The target was a response regulator from Bacteroidales, possibly a single domain of it, and the binder was a 66-residue miniprotein.

Target sequence: MSSSGYILIVDDSVTNQVLLESILEEEGYKTITVSNIKEAWLRIEKERPRLILLDLLMPNTTGVEFLQEFMASSFAKHIPVFVVSAANTSYYKEKCKALGVNEFFPKPVDIKYLISRVKQVLSNQ

Starting binder sequence: DKKEEFVEAFKKFMEYLKNSKLSPKEKQRLLRRFLRLFRAYLRELFDDETIDEIIEELKKIMAEFA

Predicted structure:
């Protein structure tokens, strides 16, 4: 029986939202999708997700800003973050590494690899 | 404009599916689930007439990838 809880998807692209939801729900995980960092914080503060999938490139505010705030928060100790982003330059990879992100998945995402990493991370909870 | 956003999203999904290393059976399952969720998104934003128009565009896109 799978654990309760949900995976939070933070991405403003309809394609990626539906793709990630489809992939994860096919594996039996509950998902909640938000399109901006304000809604991301509302969800995290209301009920901690088991995992965050974060896109770095969103209008109005970059996912890097969210990541900086999140990694400085007490939540970061308990909630893993996977970055899934088209921002696949050395700059963004190095910035994520410096902020403590362990997993970076360039778009287009390798579905089988993403699922395997999600399963490994969530099995340790 | 919003209608066009969804048509473009589906085009990107079909391109992703074409280039993926998924088996035919895995592709069929993912397409079916994607369409179900996609349709739910459309129902929250558009009336039935607009949804019908979008569906006709999706059929054209799927025919291109056949």
């Amino acid at each position: 029986m799978s654990s309760s809880g949900y995976i939070l998807i933070v991405d403003d692209s309809v394609t990626n939202q539906v793709l990630l939801e489809s992939i994860l729900e096919e594996e039996g995980y509950k998902t909640i999708t938000v399109s901006n960092i304000k809604e991301a914080w509302l969800r995290i503060e209301k009920e901690r997700p088991r995992l965050i999938l974060l896109d770095l490139l969103m209008p109005n505010t970059t996912g890097v800003e969210f990541l900086q705030e999140f990694m400085a928060s007490s939540f970061a100790k308990h909630i893993p973050v996977f970055v899934v982003s088209a921002a696949n330059t050395s700059y963004y990879k190095e910035k994520c590494k410096a902020l403590g992100v362990n997993e970076f998945f360039p778009k287009p995402v390798d579905i089988k690899y993403l699922i395997s990493r999600v399963k490994q991370v969530l099995s340790n909870q | 404009d919003k209608k066009e956003e969804f048509v473009e999203a589906f085009k990107k999904f079909m391109e992703y599916l074409k280039n993926s290393k998924l088996s035919p059976k895995e592709k069929q399952r993912l397409l079916r689930r994607f369409l179900r969720l996609f349709r739910a998104y459309l129902r929250e934003l558009f009336d039935d007439e607009t949804i019908d128009e979008i569906i006709e565009e999706l059929k054209k896109i799927m025919a291109e990838f056949a």

All structures and outcomes described here were computed from models of the binding interface, not measured.

The first step introduced A9R+R29H+L37W into the binder. Ala9, in helix 1, had rested against target Val14 and Thr15, with a backbone hydrogen bond to the latter. In helix 2, Arg29 had grazed target Glu26, and Leu37 had lain against target Glu21 and Ser22. The variant scored far below the starting design, which remained the parent. It could not be placed reliably on the target. Larger side chains at 9 and 37 may have crowded the interface, but the individual effects could not be separated.

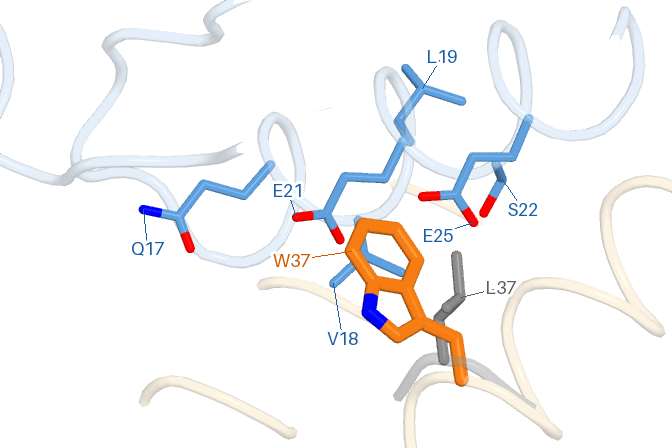
L37W laid onto the parent's pose near target Val18, Glu21, Ser22 and Glu25, with the old side chain gray, the new one orange and target residues blue. Only one of the repeated predictions is pictured each time, with dashes for its possible hydrogen bonds; the discussion ignores those that don't recur across predictions.

Next, F6Y added a hydroxyl to a helix 1 ring that leaned on target Val14. This mutation was predicted to stabilize the complex greatly and was carried forward. Tyr6 still met Val14, while binder Leu30 shifted from target Ser22 to Leu19 and binder Phe38 gained contact with Val18. A better seating of helix 2 on these nonpolar residues may have contributed, although no hydrogen bond to the target explained the hydroxyl's benefit.

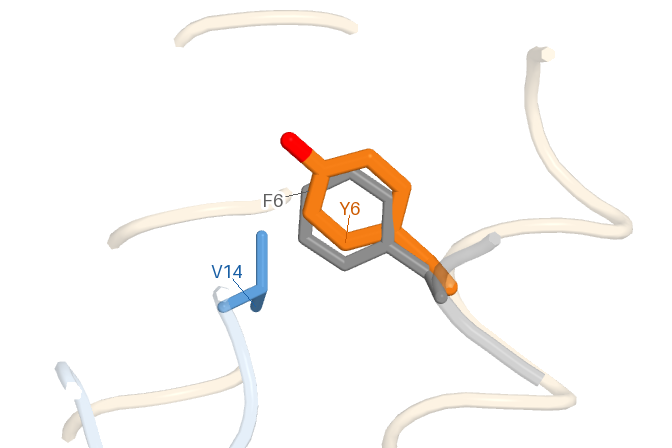
F6Y beside target Val14.

F38I replaced the helix 2 ring that now covered target Val14 and Val18. By the model, the variant was far less likely to bind than the parent. Ile38 only brushed Val18, and the binder lost both the Leu30 contact with target Leu19 and the Ala9 hydrogen bond. The short, β-branched side chain probably fitted this space poorly.

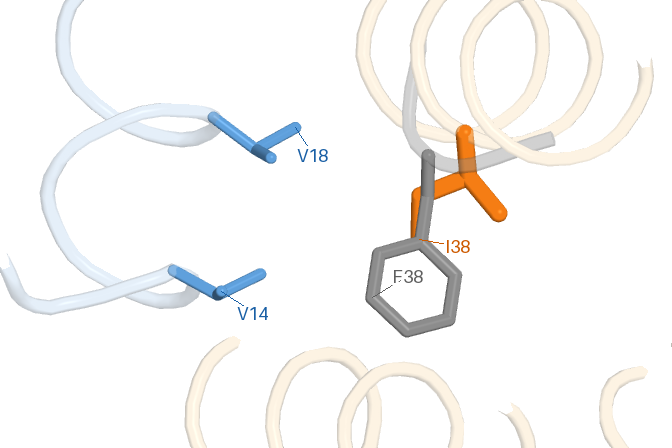
F38I with target Val14 and Val18.

Binder Arg33, which lay against target Ser22 and formed a salt bridge with target Glu26, was then changed by R33H. The mutation was predicted to be strongly deleterious, and no dependable binding mode emerged. Histidine is shorter than arginine and mostly uncharged at neutral pH, so it was unlikely to sustain the ion pair.

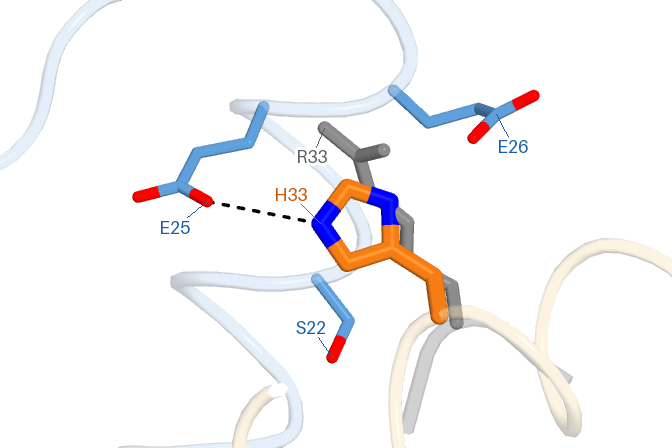
R33H near target Ser22, Glu25 and Glu26.

Y16F removed a hydroxyl in helix 1, where Tyr16 had contacted target Leu19, Pro108 and Ile111 and hydrogen-bonded to the backbone of Val109. The variant scored above the parent and replaced it. Phe16 gave up the hydrogen bond but lay against Leu19, Pro108, Val109 and Ile111, and binder Leu22 also met Ile111. This greasy patch apparently preferred a wholly nonpolar side chain, perhaps because the hydrogen bond had not repaid the cost of burying a hydroxyl.

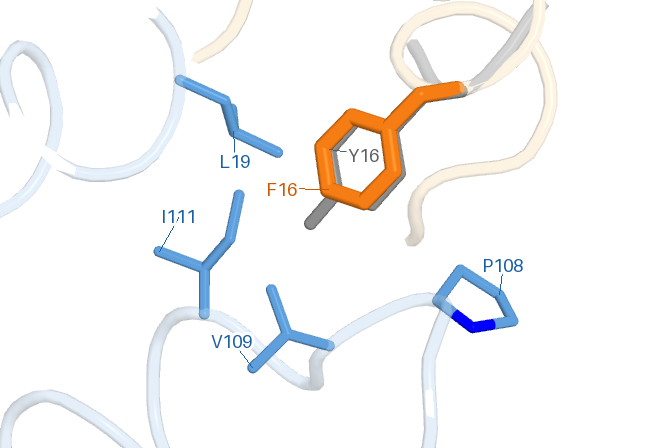
Y16F among target Leu19, Pro108, Val109 and Ile111.

The following step, R33T, put a small polar residue in place of the arginine that touched target Ser22 and paired with target Glu26. It was predicted to destabilize the complex severely. The model found no convincing arrangement of the chains, consistent with a need for length and positive charge at this position.

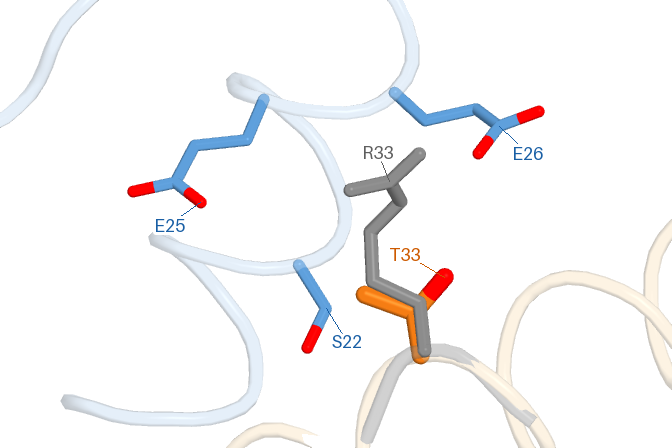
R33T laid onto the parent's pose, with target Ser22, Glu25 and Glu26.

R29K exchanged one basic residue for another a helical turn away, where Arg29 formed its own salt bridge with target Glu26 in this parent. The predicted effect was neutral, and the parent was retained. Lys29 lay against Glu26 and preserved the bridge, as expected of another long, positive side chain.

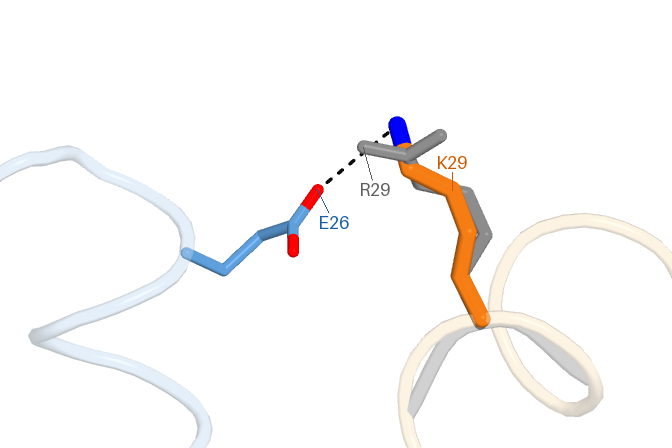
R29K beside target Glu26.

Farther along helix 2, Y41R replaced a tyrosine that had hydrogen-bonded to target Gln17 and Glu21 while contacting Val18 and Glu21. The model judged this variant more likely to bind, and it became the parent. Arg41 kept the hydrogen bond to Gln17, lay along Gln17 and Val18, and formed a salt bridge with Glu21. Arginine probably suited this boundary between nonpolar and acidic surface because its aliphatic stem could cover the valine while its tip paired with the glutamate.

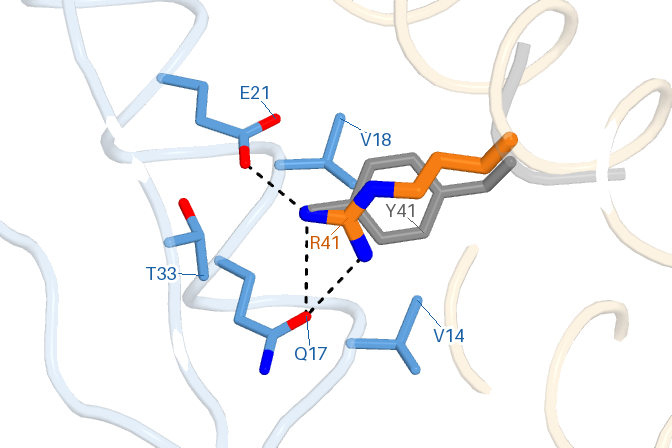
Y41R with target Val14, Gln17, Val18, Glu21 and Thr33.

A40R lengthened the neighboring binder residue, an alanine with no consistent contact with the target. The variant scored level with the parent and was set aside. Arg40 did not engage the target either, which suggested that extra positive charge was worth little without a partner.

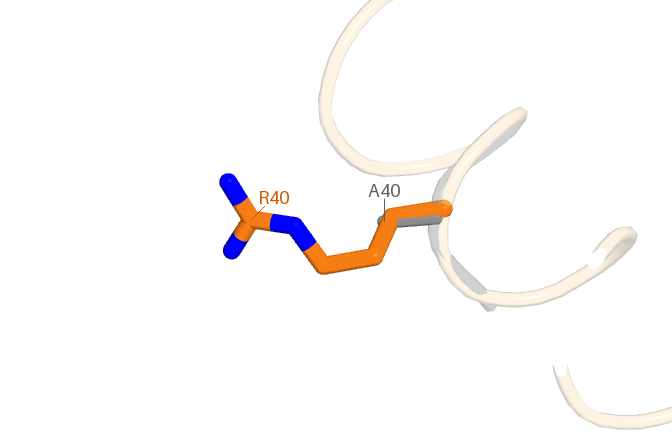
A40R, with no target residue close enough to be drawn.

In helix 1, K12E reversed the charge of a lysine that rested on target Thr15. The mutation was predicted to be harmless, but offered no gain and was not kept. Glu12 maintained the contact and added a hydrogen bond to Thr15. Because threonine is uncharged, either sign of charge was probably acceptable beside it.

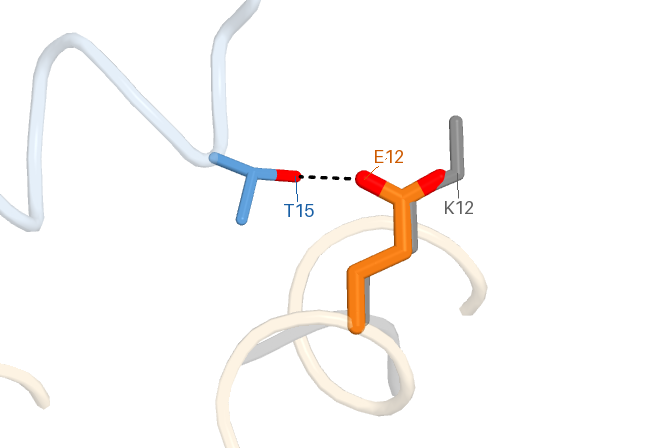
K12E beside target Thr15.

F16L substituted an aliphatic side chain for the binder ring that sat among target Leu19, Pro108, Val109 and Ile111. Predicted binding was essentially unchanged, and Phe16 stayed. Leu16 reached the same residues, while helix 2 gained some contacts and binder Ala9 and Lys12 lost some. The patch thus seemed to need nonpolar bulk rather than an aromatic ring specifically.

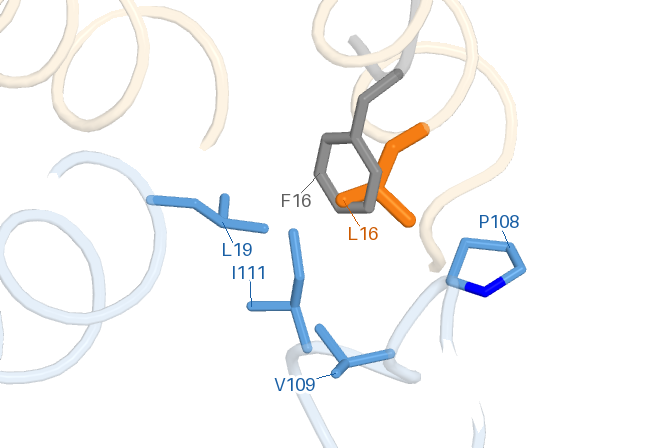
F16L among target Leu19, Pro108, Val109 and Ile111.

F34I altered the helix 2 phenylalanine that lay across target Val18 and Leu19. This was predicted to be harmful. Ile34 made only glancing contact with Val18, Leu19 and Ser22. Binder Phe13 picked up contacts with target Thr15 and Val18, but Ala9 lost its hold on Val14 and its hydrogen bond. Isoleucine was probably too short to fill the space left by the ring.

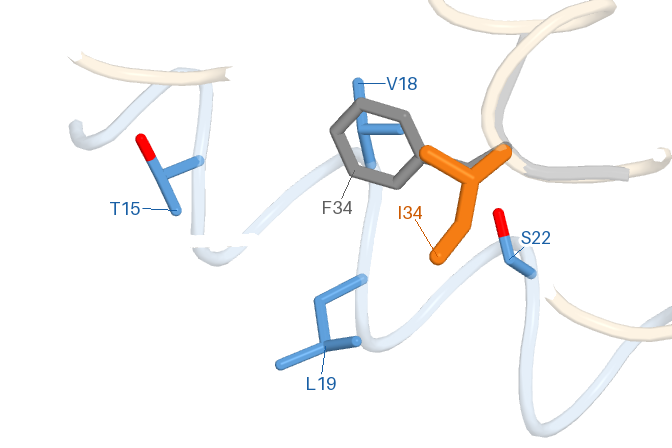
F34I with target Thr15, Val18, Leu19 and Ser22.

R29M removed the charge from binder Arg29, which in the current parent only skimmed target Glu26. The variant scored about the same as the parent and was not adopted. Met29 touched Glu26 just as lightly. Together with the lysine result, this implied that position 29 was peripheral and its charge dispensable.

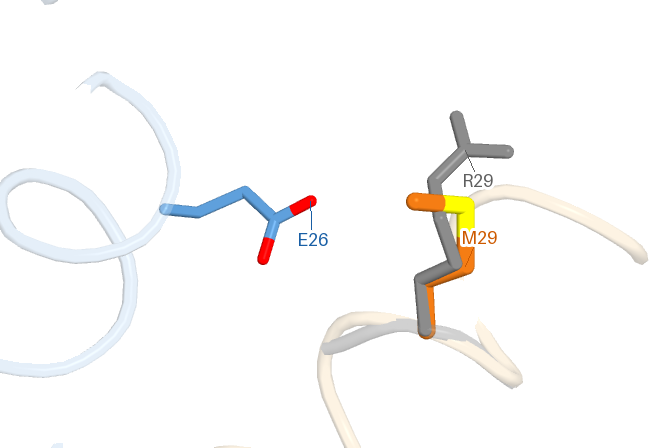
R29M beside target Glu26.

The combination A9L+R33T+F38Y changed both binder helices. Ala9 had met target Val14 and Thr15, Arg33 had lain along target Ser22, Glu25 and Glu26 and bridged to Glu26, and Phe38 had contacted target Val18. The set was predicted to be deleterious. Leu9 extended to Val18 but lacked the backbone hydrogen bond to Thr15, Thr33 offered Glu26 a hydrogen bond in place of the salt bridge, and Tyr38 did not stay against the target. R33T was a plausible contributor, given its effect alone on an earlier parent, but the shares of the other mutations were unresolved.

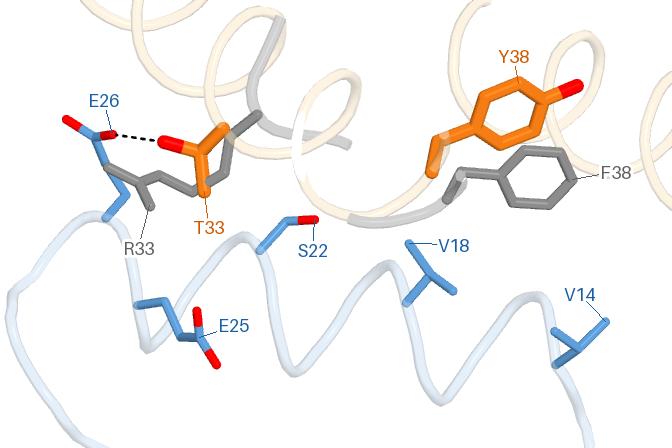
R33T and F38Y with target Val14, Val18, Ser22, Glu25 and Glu26.

F38L then placed leucine where binder Phe38 met target Val18. The model indicated no appreciable change in stability, so the parent stood. Leu38 lightly touched Val14 and Val18, and the Ala9 hydrogen bond was lost. Because isoleucine had shown similar losses yet fared far worse, the contacts did not explain the difference. Leucine's shape and greater helix propensity may have mattered, although the parents also differed.

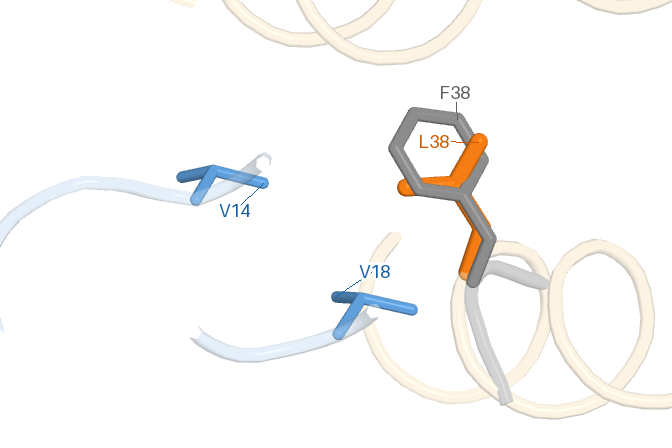
F38L with target Val14 and Val18.

R29K+L37V+A40R was confined to helix 2 of the binder. Arg29 had grazed target Glu26, Leu37 had rested on target Glu21 and Ser22, and Ala40 had stood clear of the target. The combination was predicted to be beneficial and became the parent. Lys29 remained marginal, Val37 contacted Val18 as well as Glu21 and Ser22, and Arg40 formed salt bridges with Glu21 and Glu25. Binder Phe13 and Leu22 lost their contacts with target Leu19 and Ile111, respectively. R29K and A40R had each been neutral alone, so the smaller valine may have let Arg40 reach the glutamates. L37V was never tested separately, however, and the gain could be credited only to the set.

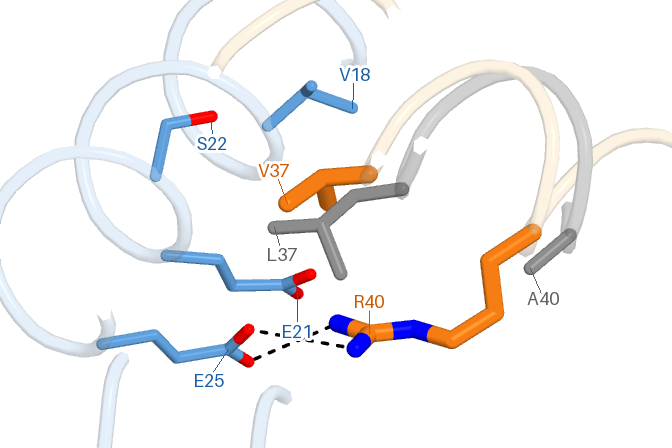
L37V and A40R with target Val18, Glu21, Ser22 and Glu25.

R33Q put a neutral amide in place of the binder arginine that lay against target Glu26 and paired with its charge. The variant scored far below the parent. Gln33 still touched Glu26, but the salt bridge disappeared and no other contact changed. As with histidine and threonine, the missing positive charge was the likeliest cause, since contact alone had not sufficed.

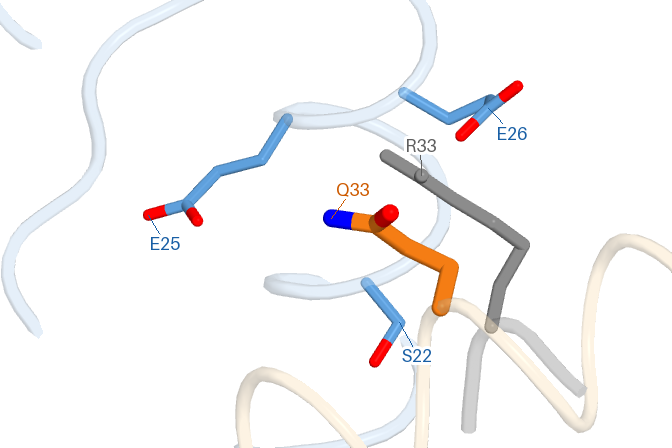
R33Q near target Ser22, Glu25 and Glu26.

Q28R added a charge to helix 2 at a glutamine that had no lasting contact with the target. The mutation was predicted to be neutral and was not retained. Arg28 also stayed out of the interface, presumably too far from the target's glutamates to pair with them.

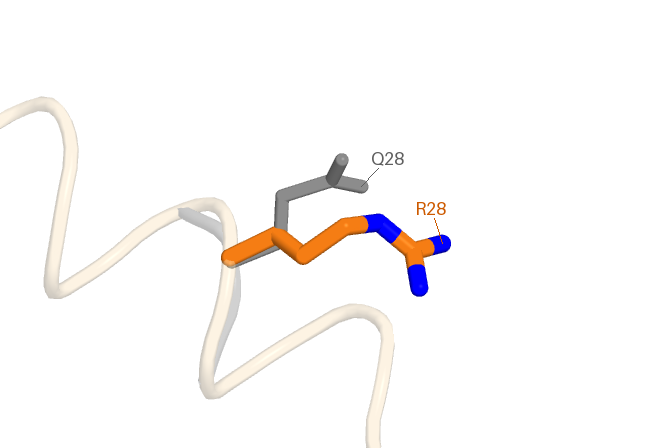
Q28R, with no target residue near enough to be drawn.

The best design overall carried F6Y+Y16F+R29K+L37V+A40R+Y41R. It scored far above the starting design, and its interface was modelled with confidence.

Final binder sequence: DKKEEYVEAFKKFMEFLKNSKLSPKEKQKLLRRFLRVFRRRLRELFDDETIDEIIEELKKIMAEFA

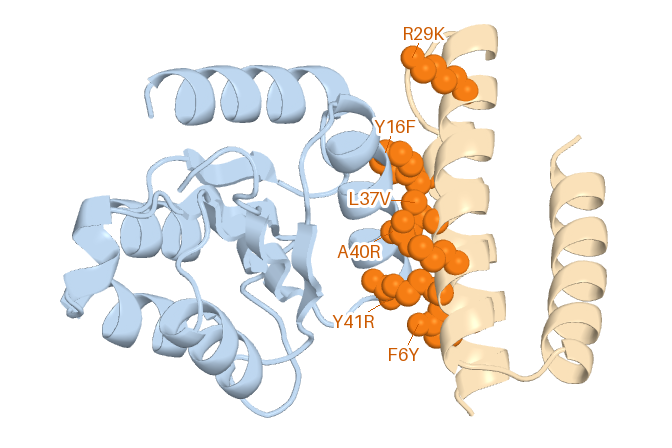
The final complex, with the target pale blue, the binder pale orange and side chains that differ from the start shown as orange spheres.

Taken together, the predictions favored a binder that covered the target's nonpolar surface and reached the adjoining glutamates with arginines. On the nonpolar side, they favored tyrosine over phenylalanine at binder position 6, against target Val14, and phenylalanine or leucine at 16, against target Leu19, Pro108 and Ile111. Phenylalanine was preferred at 34, over target Val18 and Leu19, and phenylalanine or leucine at 38, by Val18. Alanine persisted at 9, next to target Val14 and Thr15, where larger residues were tried only in unfavorable combinations.

On the acidic side, the predictions favored arginine at binder position 33, paired with target Glu26, and at 41, paired with target Glu21. Arginine at 40 reached Glu21 and Glu25 in the set that included valine at 37. Binder positions 12, 28 and 29 tolerated changes in charge, and added charges that found no partner brought no predicted gain. The changes to avoid, by the model, were loss of the arginine at 33, isoleucine at 34 or 38, and a return to tyrosine at 16.